The target is a YopX protein domain-containing protein from Bacilli, and the sequence here may be just one domain of it. The binder is a nanobody, modelled on a site made of strands and their neighboring loops. All structures and binding effects described here are predicted by computation, and none has been measured in a laboratory.

Target sequence: MVIVKKVNWIDEDSGEADVLLFDGMYSIESFCSDCNISEGDVFLDTLYGFNVRDIVKSFNKEYEIGKENNGYHIQGQLVDKERKILQIGGFKIDLSEGDIPKDIKQNDYIEVDISRVDIY

Starting nanobody: QLQLVESGGGLVQPGGSLRLSCEASGFTFSEYDDYWYRQAPGKQRELVAFINTGGVATYADSVKGRFTISRDNAKNTVYLQMNSLRPEDTAIYYCAKDPAFSVIVPPYWGKGTPVTVSS

The site offers nonpolar side chains (M1, I3, L20, F22, M25, V42), a positive charge at K5 and accessible backbone at G24 and G40. In the starting nanobody, CDR1 residue Y35 hydrogen-bonds to target K5 and rests on F22. Framework Y37 hydrogen-bonds to the target's G24 backbone, and framework L47 covers M1 and G24. CDR2 meets target M1, I3 and G40, while CDR3 reaches K5, L20 and M25. Every mutation below is in the nanobody.

## Design 1: T58→P

T58 in CDR2 lies against target M1 and I3 and hydrogen-bonds to the G40 backbone. Replacing it with proline is favored by the calculation, and this becomes the working design. The ring sits against target I3, G40 and V42, and binder V56 now meets G40 too. A compact, rigid fit on this nonpolar patch probably outweighs the lost hydrogen bond.

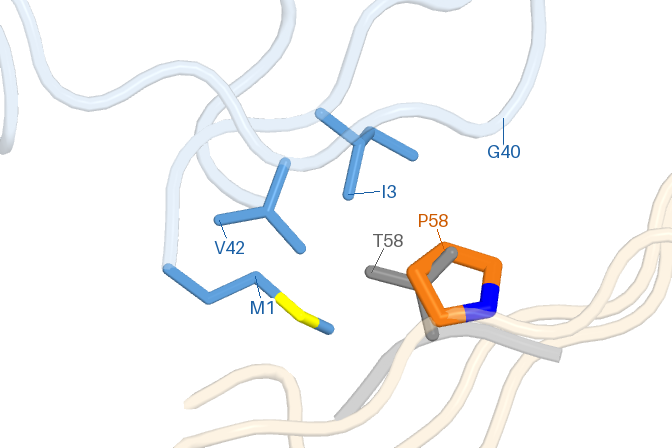
T58→P, with the old side chain in gray, the new one in orange and target M1, I3, G40 and V42 in blue. Throughout, dashed lines are the polar contacts of just the one model drawn; the text goes by what most predictions agree on, which may be fewer bonds.

## Design 2: D33→G/Y59→T/V105→L

In the working design, D33 in CDR1 grazes target K5, Y59 in CDR2 grazes M1 and V42, and V105 in CDR3 rests on F22. The calculation disfavors the combination. L105 keeps the F22 contact and T59 stays marginal, but G33 has no lasting partner. Binder P58 trades target I3 for M1, and V56 leaves G40. The disturbed CDR2 fit may be the cost, though no single mutation can be blamed.

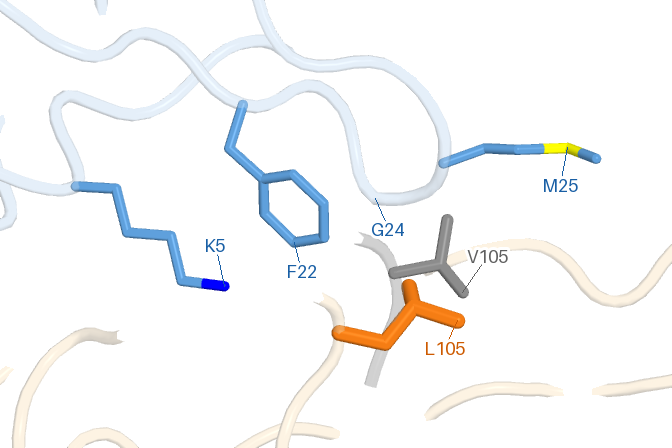
V105→L with target K5, F22, G24 and M25.

## Design 3: A100→I

A100 in CDR3 has no stable contact with the target. Isoleucine here is disfavored. It finds no partner either, so the contacts do not explain the result.

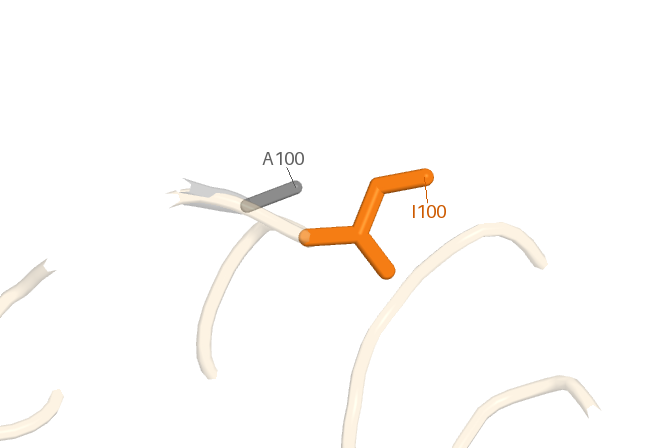
A100→I, with no target residue near enough to draw.

## Design 4: P58→T/D98→S/F101→R

P58 covers target I3, G40 and V42. In CDR3, D98 forms a salt bridge with target K5, and F101 brushes K6. This design is strongly disfavored by the calculation. T58 regains its hydrogen bond to G40, S98 holds K5 by only a hydrogen bond, and R101 remains at the edge of K6. Binder P106 also loses target F22. Undoing the proline probably accounts for part of the loss, and making CDR3 more positive beside two target lysines may add to it.

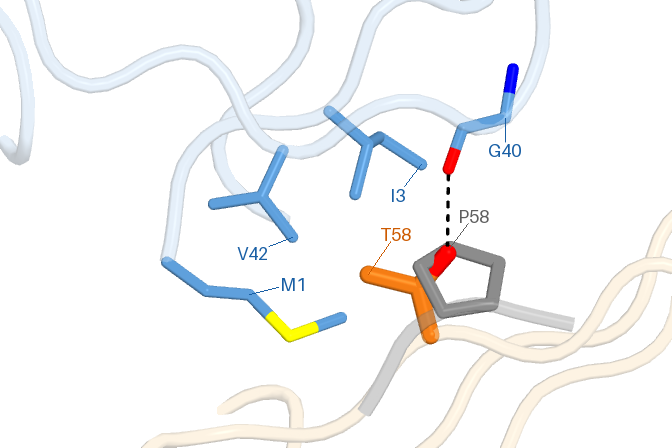
P58→T with target M1, I3, G40 and V42.

## Design 5: S102→D/V103→G/P107→L

Within CDR3, S102 lightly touches target K5 and L20, V103 leans on L20, and P107 has no steady partner. The calculation favors the set, and all three mutations join P58 in the working design.

The new residues do little directly: D102 makes no lasting contact, G103 skims target L20 and L107 skims F22. Elsewhere, binder D33 gains a salt bridge with target K5, while P106 leaves F22. The loop may settle differently, and added negative charge may suit the nearby lysines, but the mutations' separate contributions are unknown.

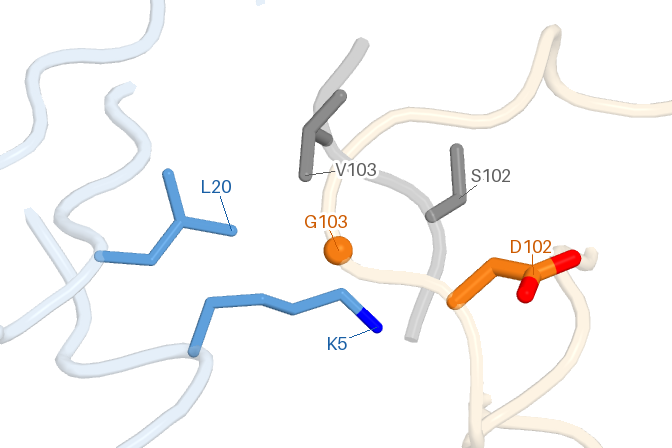
S102→D/V103→G with target K5 and L20.

## Design 6: V56→T/A57→T/F101→V

V56 in CDR2 rests on target G40, while A57 and F101 now lack stable contacts. The calculation is indifferent to the change, so the working design stands. T56 still meets G40, and the other two positions remain unengaged. Threonine has nearly the shape of valine, which probably preserves the fit.

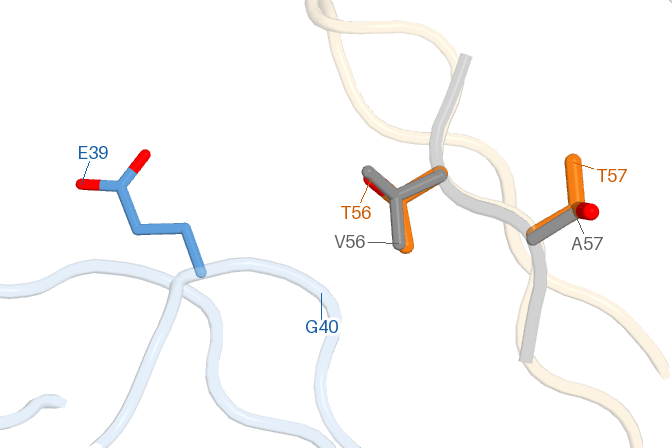
V56→T/A57→T with target E39 and G40.

## Design 7: D34→M

D34 in CDR1 has no steady target contact, although both its neighbors engage K5. Methionine is strongly disfavored. M34 makes no lasting contact either, but the nanobody shifts on the target, and binder F101 comes against L20. The aspartate may help indirectly, through its charge or by supporting the arrangement of the loops.

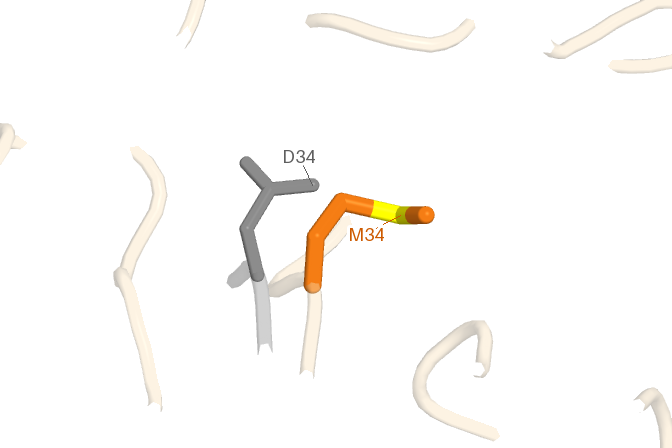
D34→M, with no target residue within drawing range.

## Design 8: N52→L/P58→S/G103→V

N52 in CDR2 grazes target E39 and G40, P58 sits on I3 and V42, and G103 skims L20. Together these mutations are strongly disfavored by the calculation. L52 presses against target E39, S58 hydrogen-bonds to the G40 backbone, and V103 only brushes L20 and E29. Binder F50 adds contacts with target M1 and G40. Plausible costs are the loss of proline's nonpolar fit and the placement of leucine against an acidic residue.

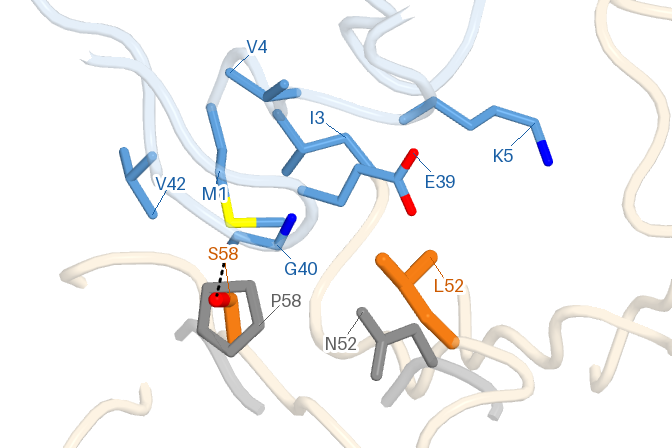
N52→L/P58→S with target M1, I3, V4, K5, E39, G40 and V42.

## Design 9: A100→I

This mutation returns in the altered CDR3, where A100 now lightly touches target K6. The calculation strongly disfavors it. I100 makes a backbone hydrogen bond to K6, and binder P106 regains target F22, gains that leave the outcome unexplained. Since isoleucine loses in both versions of the loop, its branched bulk may suit the local conformation poorly.

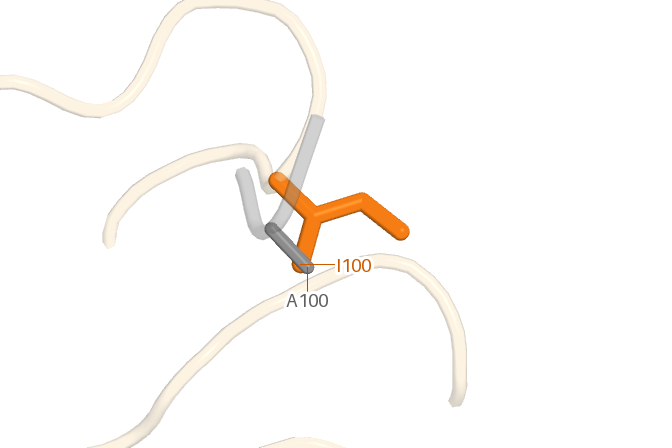
A100→I, with no target residue close enough to appear.

## Design 10: P106→I

P106 in CDR3 has no stable target contact in the working design. Isoleucine is neither favored nor disfavored, and proline is kept. I106 is also unengaged, although binder F50 now meets target K5, and V105 meets K5 and F22. The position appears to tolerate the swap, with no net predicted gain from the added contacts.

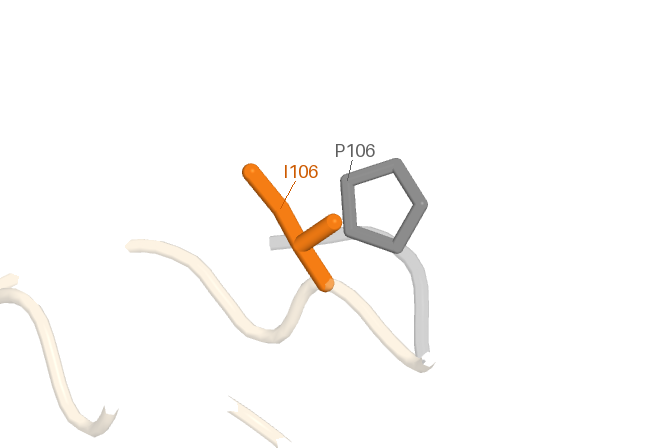
P106→I, with no target residue near enough to show.

## Design 11: P58→A

The P58 ring lies against target I3 and V42. Trimming it to alanine is disfavored by the calculation. A58 makes only glancing contact with target M1, I3, G40 and V42. A methyl group is probably too small to fill the patch, and alanine also lacks proline's backbone constraint.

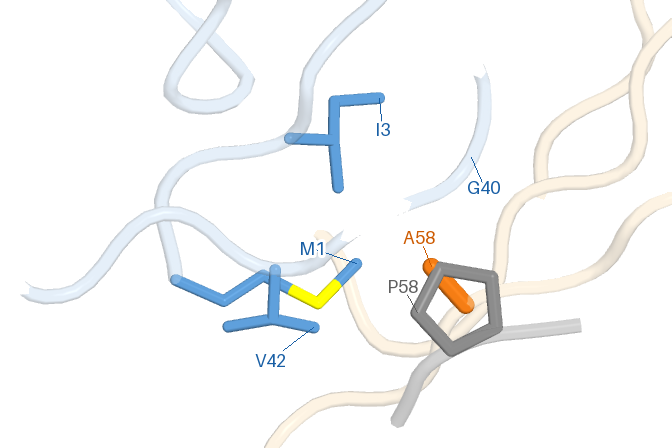
P58→A with target M1, I3, G40 and V42.

## Design 12: V56→T

V56, which rests on target G40, is now mutated alone. The calculation shows no real preference, and valine stays. T56 keeps the same contact. As in design 6, a small branched side chain seems sufficient, with or without a hydroxyl.

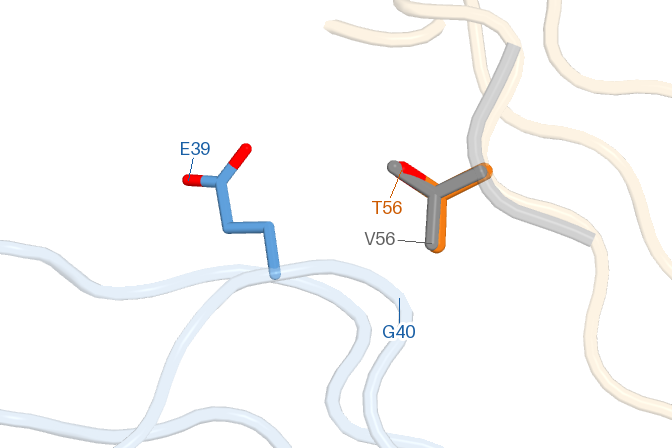
V56→T with target E39 and G40.

## Design 13: Y59→Q

Y59 in CDR2 only brushes target M1. Glutamine in its place is disfavored. Q59 brushes M1 as well, but neighboring binder P58 loses target I3. That contact also disappears in design 2, which includes Y59→T, suggesting that the tyrosine helps position the proline.

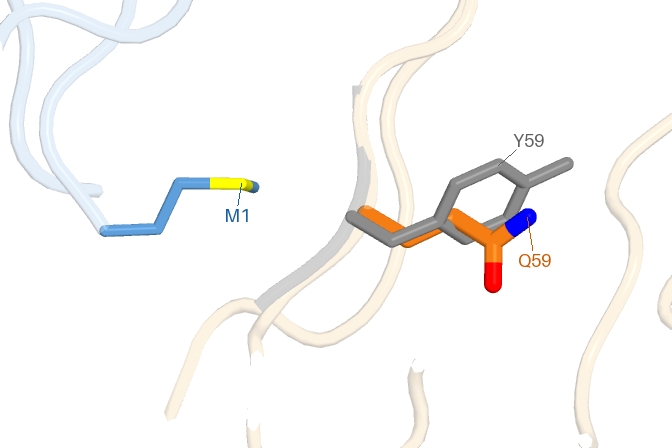
Y59→Q with target M1.

## Design 14: Y35→W/F50→A/V56→S

Y35 hydrogen-bonds to target K5 and lies against F22, while in CDR2 F50 covers I3 and V56 meets G40. The calculation strongly disfavors this design. It yields no reliable placement of the nanobody, so new contacts cannot be described. Tryptophan is larger than tyrosine and lacks its hydroxyl, and alanine removes the ring over I3. Either could undermine the interface, and the serine may contribute too.

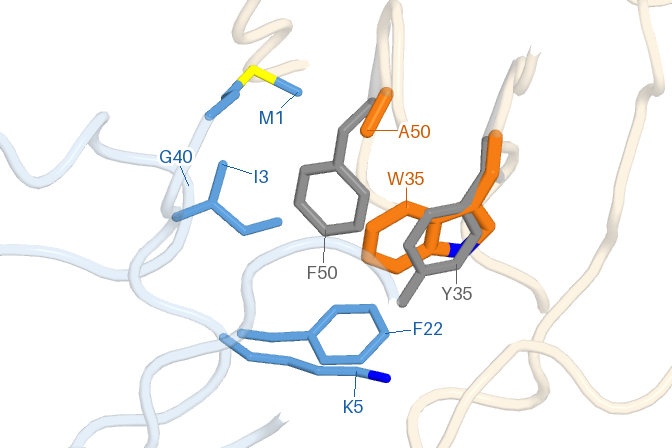
Y35→W/F50→A with target M1, I3, K5, F22 and G40.

## Design 15: P58→I

Here a larger nonpolar side chain replaces the proline that sits on target I3 and V42. The mutation is strongly disfavored. I58 reaches target M1, I3, G40 and V42, so lack of contact is not the explanation. Taken with threonine and alanine, this suggests that proline's particular shape or rigidity matters more than how much of the patch is covered.

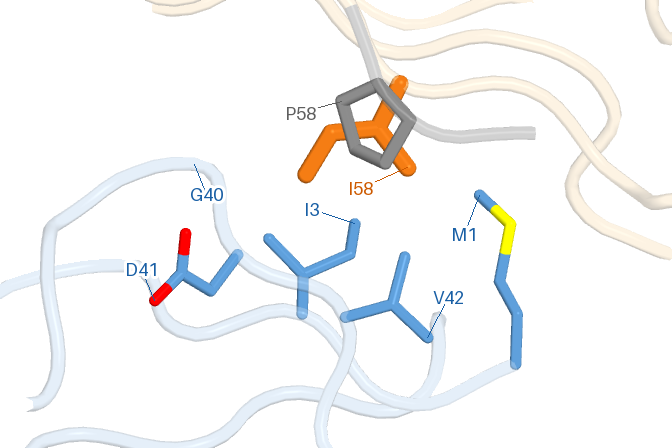
P58→I with target M1, I3, G40, D41 and V42.

## Design 16: I104→F

I104 provides the working design's main CDR3 contact with target L20. Phenylalanine is strongly disfavored by the calculation. F104 leaves L20 and merely grazes target K5 and F22, and binder D33 loses its salt bridge to K5. The broad, flat ring probably cannot occupy isoleucine's place, and accommodating it may disturb the K5 contacts.

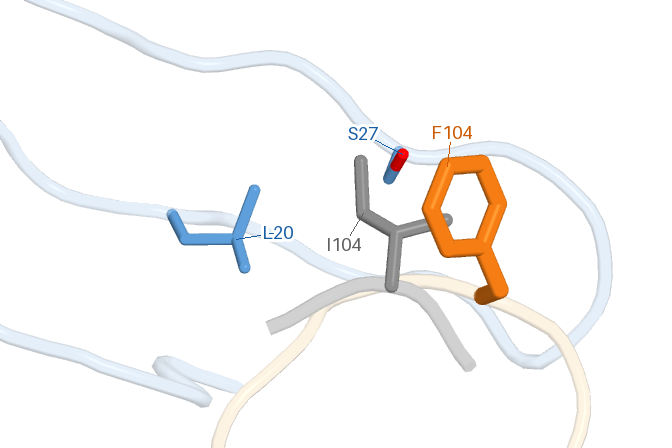
I104→F with target L20 and S27.

## Design 17: N52→Q/V56→R/P58→Q

In CDR2, N52 skims target E39 and G40, V56 rests on G40, and P58 covers I3 and V42. The three mutations together are strongly disfavored. Q52 stays peripheral, R56 keeps G40 and adds a salt bridge to target D41, and Q58 hydrogen-bonds to the G40 backbone while keeping V42 but losing I3. Binder P106 also meets target F22. The new polar contacts probably fail to make up for the proline, though the mutations are not tested separately.

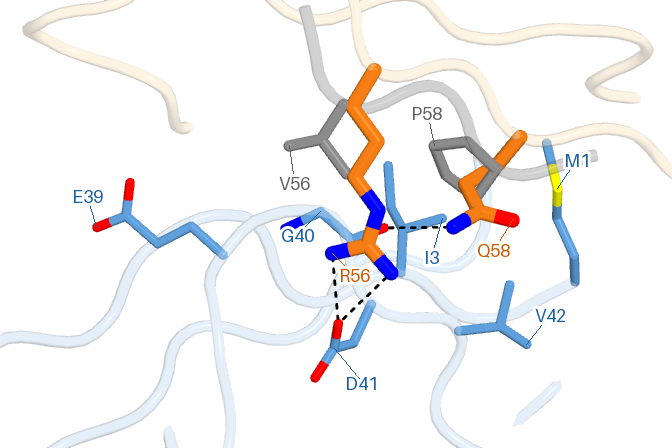
V56→R/P58→Q with target M1, I3, E39, G40, D41 and V42.

## The resulting design and what the target wants

The best design overall is design 5, carrying T58→P/S102→D/V103→G/P107→L. The calculation strongly favors it over the starting nanobody, and its interface is predicted with moderate confidence.

Final nanobody: QLQLVESGGGLVQPGGSLRLSCEASGFTFSEYDDYWYRQAPGKQRELVAFINTGGVAPYADSVKGRFTISRDNAKNTVYLQMNSLRPEDTAIYYCAKDPAFDGIVPLYWGKGTPVTVSS

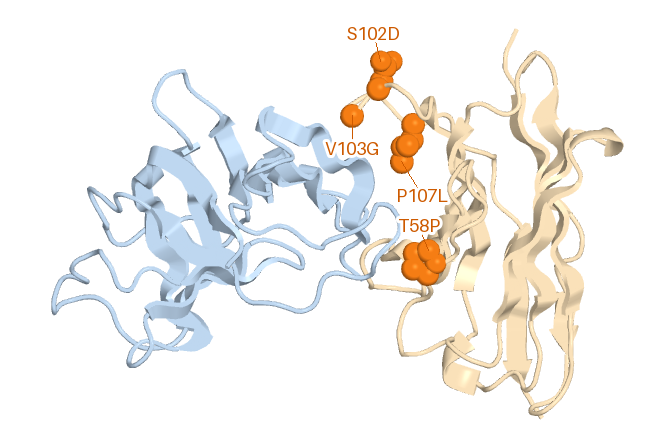
The whole final complex, with the target in pale blue, the nanobody in pale orange and the side chains that differ from the start as orange spheres.

On the target's I3 and V42 patch, the predictions favor proline at binder position 58, with F50 also covering I3 and Y59 apparently in support. Valine and threonine serve about equally at position 56, against target G40. Around target K5, the favored design places acidic D33 and D98 and the hydrogen-bonding Y35, whose ring also meets F22. Against target L20, isoleucine at position 104 is much preferred to phenylalanine. Framework Y37 and L47 hold the target's G24 and M1 region, but alternatives there are untested.

The predictions argue against replacing P58 or Y59, and against methionine at 34 or isoleucine at 100, even though those two positions have little direct contact. Combinations that remove the D98 charge or alter Y35 and F50 also fare poorly. Extra hydrogen bonds, salt bridges or nonpolar contacts do not reliably improve predicted binding. What the calculation favors is a compact, rigid fit at target I3 and V42, acidic partners around K5 and an aliphatic side chain on L20.